# Nanobody variants against a mycobacterial hydrogenase chaperone

The target is the HypC/HybG/HupF family hydrogenase formation chaperone from Mycobacterium sp.

Target sequence: MCLGIPGQVVRMLDGYNDQVALVDVVGEHRKVNVGMLPEETFAPGDWVIIHMGFVVEKTDKAGAEEAMAGLKLMGSGGGEPEGIN

Starting nanobody, numbered sequentially like the target: QVQLVETGGGLVQAGGSLRLSCAASGRAISEFLVAWFRQAPGTEREFVALINKEGFTLYADSVKGRFVISRDNDKNMAYLQMNSLKSEDTAIYYCGAVGENPFFDFDNLDSYDYWGQGTQVTVSS

Here is the predicted structure of the unmutated complex.
């Protein structure tokens, strides 16, 4: 639905009332707000779709690969120097 | 072209409150995610709070529970209500805005398209 960046949850961060996760995005860890999906839980290894710093969808590896492919199509011509390895 | 102007800074006693305003012109603030950053002398500009277009918020640990970010799209304004101020809150506060950025990283200053000039907040003991 929404074009977003795929990521994989590393862990939930303490001190954010369970509202922030550390997420691996193309090899870089980013702090991401999960508050838009209050009924979801997030654990290490979970795949998510991120839009503008917020998780908008919980997904799986296949869904993450589709999202990455969509980003490469949007940014064709060298927007992303490296994809998922 | 978008311009952002911060107002509401000043001198306040520890334990006091201030409300900062970020006025947008040129485009509707409803098009943007808005963030506040701050910079104290001798430090790097650091994230304080953000509010996305849907109204969801994120706060730095150091201000959570004391600061409240909000937006009023009808007035083309964003606000930072700062309560229970401490001397360590002394800084220049900047509002930043971004429309759509697929590589948005809230901690990265380069993720934001527009910045205001900043407003000084000084908290005296």
């Amino acid at each position: 639905m929404c074009l977003g960046i795929p990521g994989q949850v590393v862990r939930m961060l303490d001190g954010y009332n369970d509202q922030v996760a550390l997420v691996d995005v193309v090899g870089e860890h980013r702090k991401v707000n999960v508050g838009m999906l209050p009924e979801e839980t997030f654990a290490p290894g979970d795949w998510v779709i991120i839009h503008m710093g917020f998780v908008v969808e919980k997904t799986d590896k296949a869904g993450a690969e589709e999202a990455m492919a969509g980003l490469k199509l949007m940014g064709s011509g060298g927007g992303e120097p490296e994809g998922i390895n | 072209q978008v311009q952002l102007v911060e107002t509401g800074g000043g001198l306040v006693q520890a334990g006091g409150s201030l409300r900062l305003s970020c006025a947008a012109s040129g485009r509707a603030i409803s098009e943007f995610l808005v963030a506040w950053f701050r910079q104290a002398p001798g430090t790097e500009r650091e994230f304080v709070a953000l509010i996305n277009k849907e109204g969801f918020t994120l706060y730095a640990d150091s201000v959570k529970g004391r600061f409240v970010i909000s937006r009023d799209n009808d007035k083309n304004m964003a606000y930072l209500q700062m309560n229970s101020l401490k001397s360590e809150d002394t800084a220049i506060y900047y509002c930043g805005a971004v429309g759509e950025n697929p590589f948005f990283d809230f901690d990265n200053l380069d993720s934001y398209d527009y910045w205001g000039q900043g407003t000084q907040v000084t908290v005296s003991s």

All structures and binding effects described here are computed, and none has been measured.

## CDR3 and its neighbouring loops

The first variant is L33→V/F104→H. In the starting design, the initial template, both binder residues rest against target M52, and F104 also meets target G53 and forms a backbone hydrogen bond to target R30. Introducing the pair is predicted to lower binding. No reliable bound arrangement emerges, so new contacts cannot be assigned. A shorter side chain and a more polar ring may cover the methionine less well.

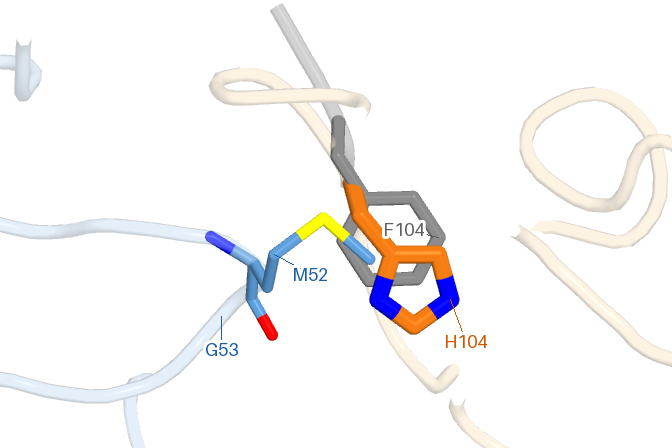
F104→H beside target M52 and G53, with the old side chain in gray, the new one in orange and target residues in blue. Only one of the repeated predictions is pictured each time, with dashes for its possible hydrogen bonds; the text follows the consensus of the predictions, so the two can differ.

In F56→Y/P102→L, binder F56 starts against target G35, M36 and F54, while P102 only grazes target I5 and L71. The double mutation boosts predicted affinity and becomes the template. Y56 keeps M36 and F54, and L102 settles against I5 and L71. Binder F103 also reaches target I5 and F106 reaches target Y16, although T57 loses a backbone hydrogen bond to target N33. Greater hydrophobic burial plausibly explains the gain, but neither mutation is tested alone.

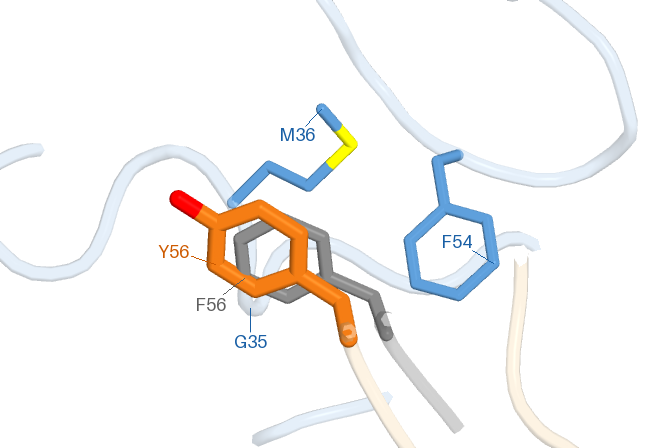
F56→Y with target G35, M36 and F54.

E100→D/D105→E alters two CDR3 acids: E100 hydrogen-bonds to target H51, and D105 forms a salt bridge with target R30. The computed reading is a large gain in affinity, and both mutations are carried forward. D100 merely brushes target M52. E105 keeps the salt bridge, lies along R30 and hydrogen-bonds to the backbone of target K31. Binder L58 and D61 gain contacts with target Y16, and F103 with target V25. Glutamate's extra reach may help seat the loop, though the shorter D100 could also contribute.

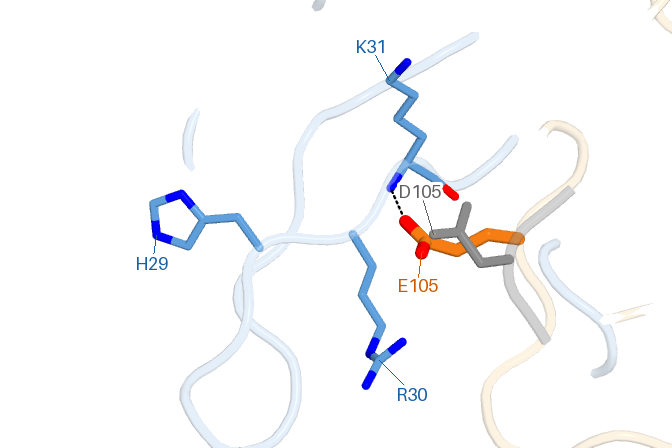
D105→E with target H29, R30 and K31.

T57→I/L102→N replaces a binder threonine at the fringe of target Q19 and N33, and the leucine against target I5. Placed in the template, the pair seems unfavorable to predicted binding and is dropped. I57 skims only Q19, while N102 still meets I5. Some contacts appear elsewhere, but binder L50 leaves target F54 and the salt bridge from E105 to target R30 disappears. A polar amide is probably a poorer partner for isoleucine, though I57 may share the cost.

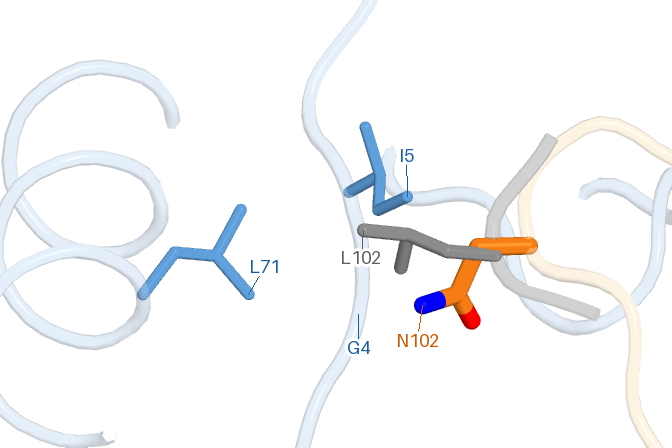
L102→N with target G4, I5 and L71.

## Contacts around target F54, M52 and I5

In N52→G/F106→L, binder N52 initially lies against target F54, and F106 spans target Y16, V20 and K31. Of the two designs, the template is by far the better predicted binder. The variant yields no dependable complex. Removing one side chain and shrinking another may withdraw support from two patches at once, and glycine may also loosen CDR2.

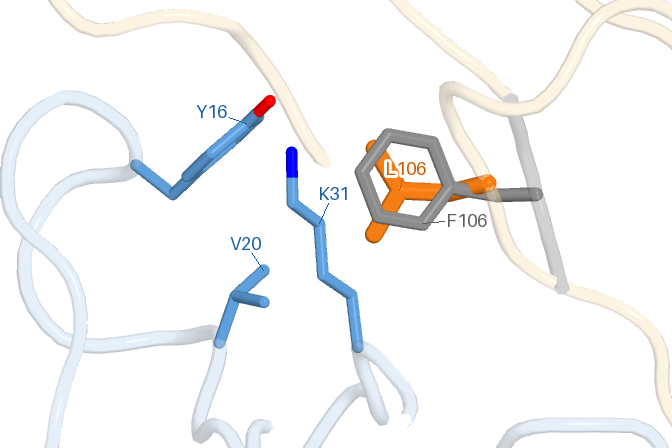
F106→L with target Y16, V20 and K31.

T57→G/F104→K changes the peripheral binder threonine and the ring covering target M52 and G53. Introducing these mutations is expected to lower binding sharply. The nanobody shifts on the target, with G57 making no lasting contact and K104 only grazing M52. Binder L102 reaches target H51, but L58 leaves target Y16 and V20, and E105 no longer lies along target R30. A charged lysine probably suits the nonpolar M52 patch poorly.

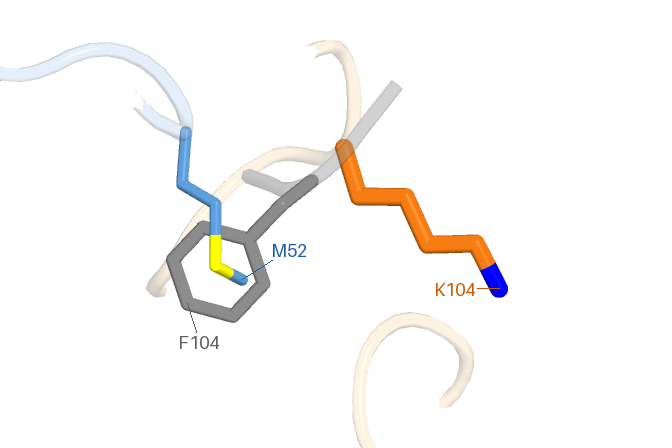
F104→K near target M52, with the old binder superposed on the new pose.

Y59→F/L102→M involves a binder tyrosine that lightly touches target Y16 and the leucine against target I5. The double mutation leaves predicted affinity about the same, and the template is kept. F59 remains marginal and M102 preserves the I5 contact. This suggests that the tyrosine hydroxyl is dispensable and that position 102 accepts another flexible hydrophobic side chain.

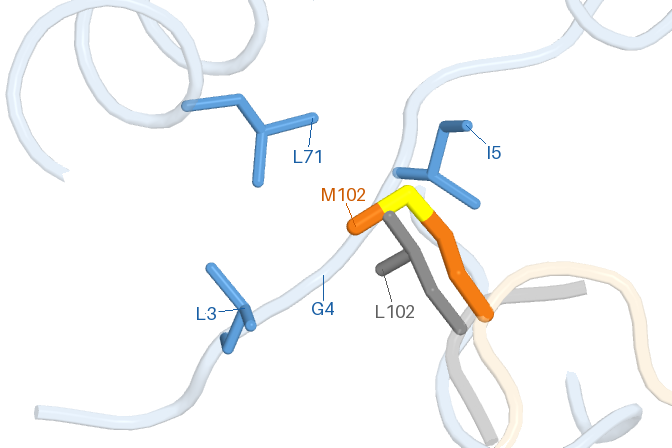
L102→M with target L3, G4, I5 and L71.

L33→V/L50→F exchanges the binder leucines that meet target M52 and F54, respectively. The prediction is a loss in affinity, so the template stands. F50 still contacts F54, but V33 scarcely reaches M52, and binder V98 loses that methionine too. Thinner coverage of M52 is a plausible cause, although the bulk of F50 may also matter.

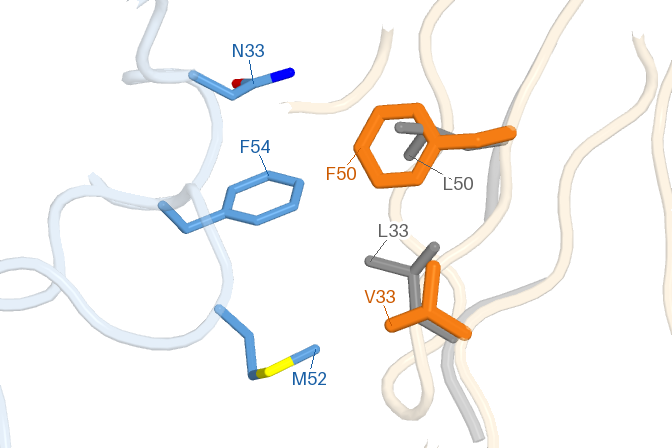
L50→F and L33→V with target N33, M52 and F54.

## CDR2 and the surfaces near target Y16 and R30

In L58→G/F104→M, binder L58 starts against target Y16 and V20, and F104 against target M52 and G53. In the template, the pair appears strongly unfavorable to modelled binding. G58 only skirts target N33, and M104 keeps M52 without G53. Binder L102 and F103 find new contacts, but D61 loses its hydrogen bond to target Y16, V98 leaves target M52 and F103 leaves target V25. Both mutations likely give up useful nonpolar surface.

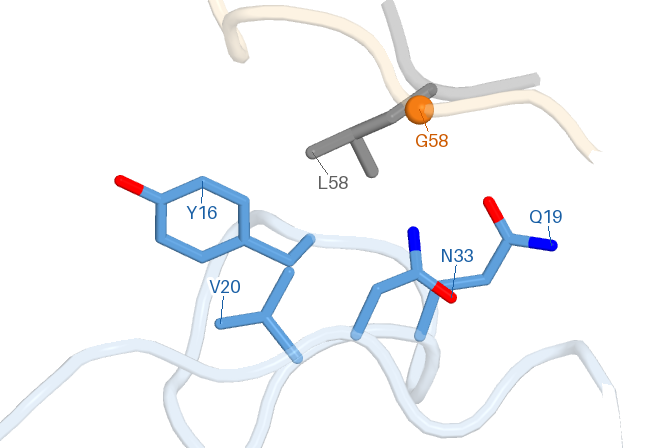
L58→G with target Y16, Q19, V20 and N33.

L50→M/Y59→N replaces the binder leucine beside target F54 and the tyrosine at the edge of target Y16. Between template and variant, the better predicted binder is the template. M50 and N59 make essentially the same contacts as their predecessors, so the interface offers no clear explanation.

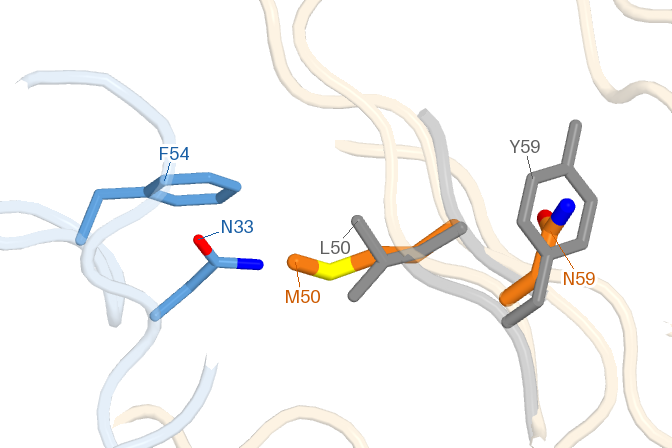
L50→M and Y59→N with target N33 and F54.

N101→K/E105→I changes a binder asparagine that brushes target M52 and the glutamate bonded to target R30 and K31. Introducing both is predicted to lower binding greatly. K101 stays peripheral, while I105 lies along R30 but can form neither the salt bridge nor the side-chain hydrogen bond. Binder F103 also leaves target V25 and R30, and D61 loses its bond to target Y16. Removing an acid and adding a base probably suits this basic patch poorly.

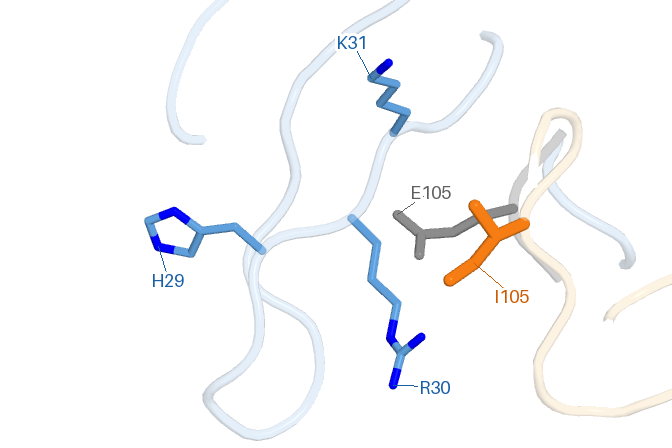
E105→I with target H29, R30 and K31.

L50→F/L58→I alters the binder leucine at target F54 and the one at target Y16 and V20. The double mutation severely compromises predicted affinity, and no trustworthy pose is found. Both replacements are hydrophobic, so shape may be the problem: phenylalanine is bulkier, and isoleucine branches closer to the backbone.

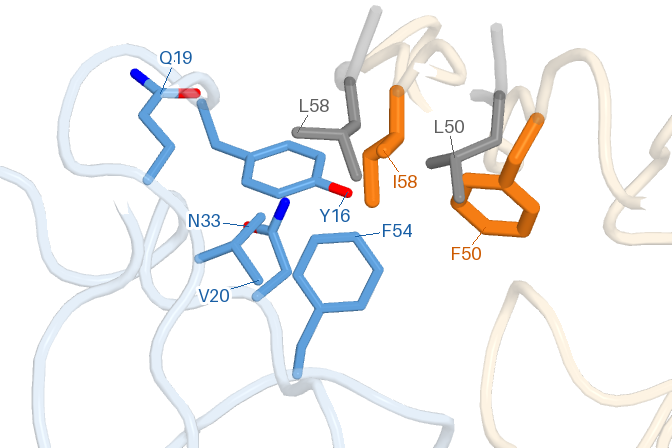
L58→I and L50→F with target Y16, Q19, V20, N33 and F54.

## The CDR2 turn and the middle of CDR3

In Y56→D/N108→G, binder Y56 covers target G35, M36 and F54, whereas N108 has no persistent target contact. The computed result is a large loss in affinity. D56 still meets M36 and F54, G108 remains unengaged, and the salt bridge from binder E105 to target R30 is lost. Placing a carboxylate against nonpolar side chains is probably costly, and glycine may unsettle CDR3.

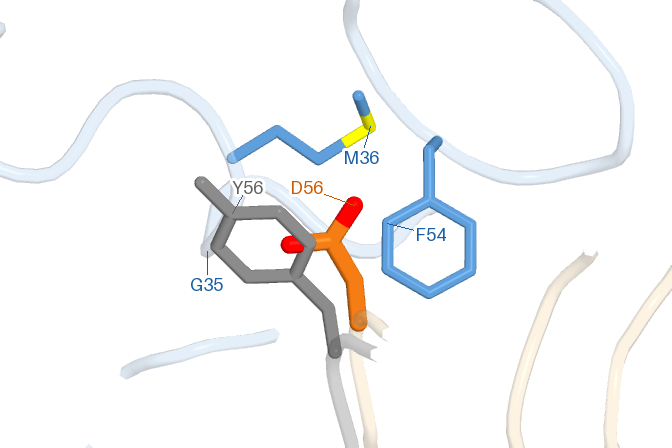
Y56→D with target G35, M36 and F54.

T57→L/E105→W replaces the binder threonine bordering target Q19 and N33 and the glutamate paired with target R30. The combination seems highly unfavorable to predicted binding. L57 stays marginal, while W105 spreads across target I5, V25, R30, V32 and I50, and new backbone hydrogen bonds form elsewhere. However, the glutamate's polar bonds vanish, and binder F103 loses target V25 and R30. Broader hydrophobic contact apparently cannot replace the charge pairing and the existing loop fit.

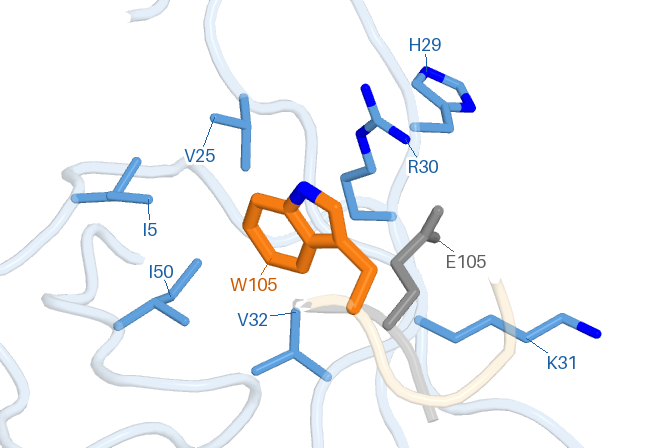
E105→W with target I5, V25, H29, R30, K31, V32 and I50.

Y59→G/F104→L removes two binder rings, one skimming target Y16 and the other covering target M52 and G53. Of the two designs, the template is again expected to bind better. G59 remains marginal and L104 retains only M52. Binder F103 gains a backbone hydrogen bond to target R30, but V98 loses target M52. A flat phenyl ring may fit over the glycine better than any replacement tried, though each came with a second mutation.

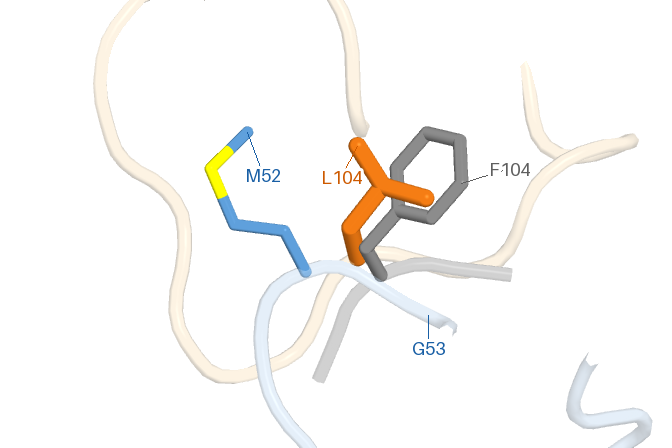
F104→L with target M52 and G53.

Y56→F/F103→Y removes a hydroxyl from the binder ring at target G35, M36 and F54, and adds one to the ring at target I5, V25 and R30. Introducing the pair is predicted to leave binding essentially intact, and the template is retained. F56 keeps M36 and F54, and Y103 keeps the contacts of F103. At both positions, the ring probably matters more than the hydroxyl.

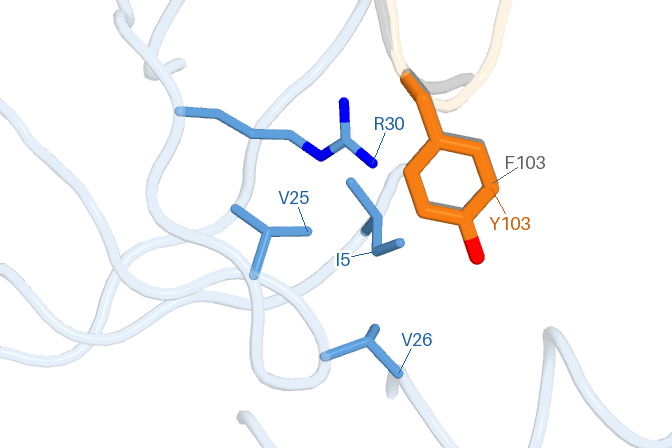
F103→Y with target I5, V25, V26 and R30.

## The assembled interface

The best design carries F56→Y/E100→D/P102→L/D105→E. It has a confidently modelled interface and is predicted to bind far better than the starting nanobody.

Final sequence: QVQLVETGGGLVQAGGSLRLSCAASGRAISEFLVAWFRQAPGTEREFVALINKEGYTLYADSVKGRFVISRDNDKNMAYLQMNSLKSEDTAIYYCGAVGDNLFFEFDNLDSYDYWGQGTQVTVSS

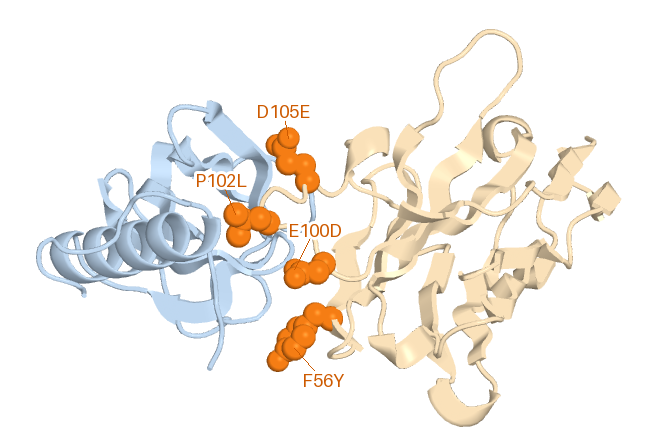
The final complex, with the target in pale blue, the binder in pale orange and side chains that differ from the start as orange spheres.

The predictions favor a CDR3 that combines hydrophobic coverage with acidic side chains. They support leucine or methionine at binder position 102 against target I5, phenylalanine or tyrosine at 103 against target I5, V25 and R30, and phenylalanine at 104 over target M52 and G53. Binder F106 spans target Y16, V20 and K31. Glutamate at 105 pairs with target R30 and the K31 backbone, while binder D107 forms a salt bridge with K31.

Around this loop, the preferred designs keep binder L33 and V98 at target M52, L50 and N52 at target F54, an aromatic ring at 56 by target M36 and F54, and L58 at target Y16 and V20. Framework residues D61 and K64 engage the target's G15–N17 loop.

Because mutations come in pairs, these preferences are inferences. The predictions disfavor charged or polar replacements at the nonpolar patches, glycine in place of contacting side chains, reshaping of the interface leucines at 33, 50 and 58, and loss of the acid at 105, even in exchange for more hydrophobic contact.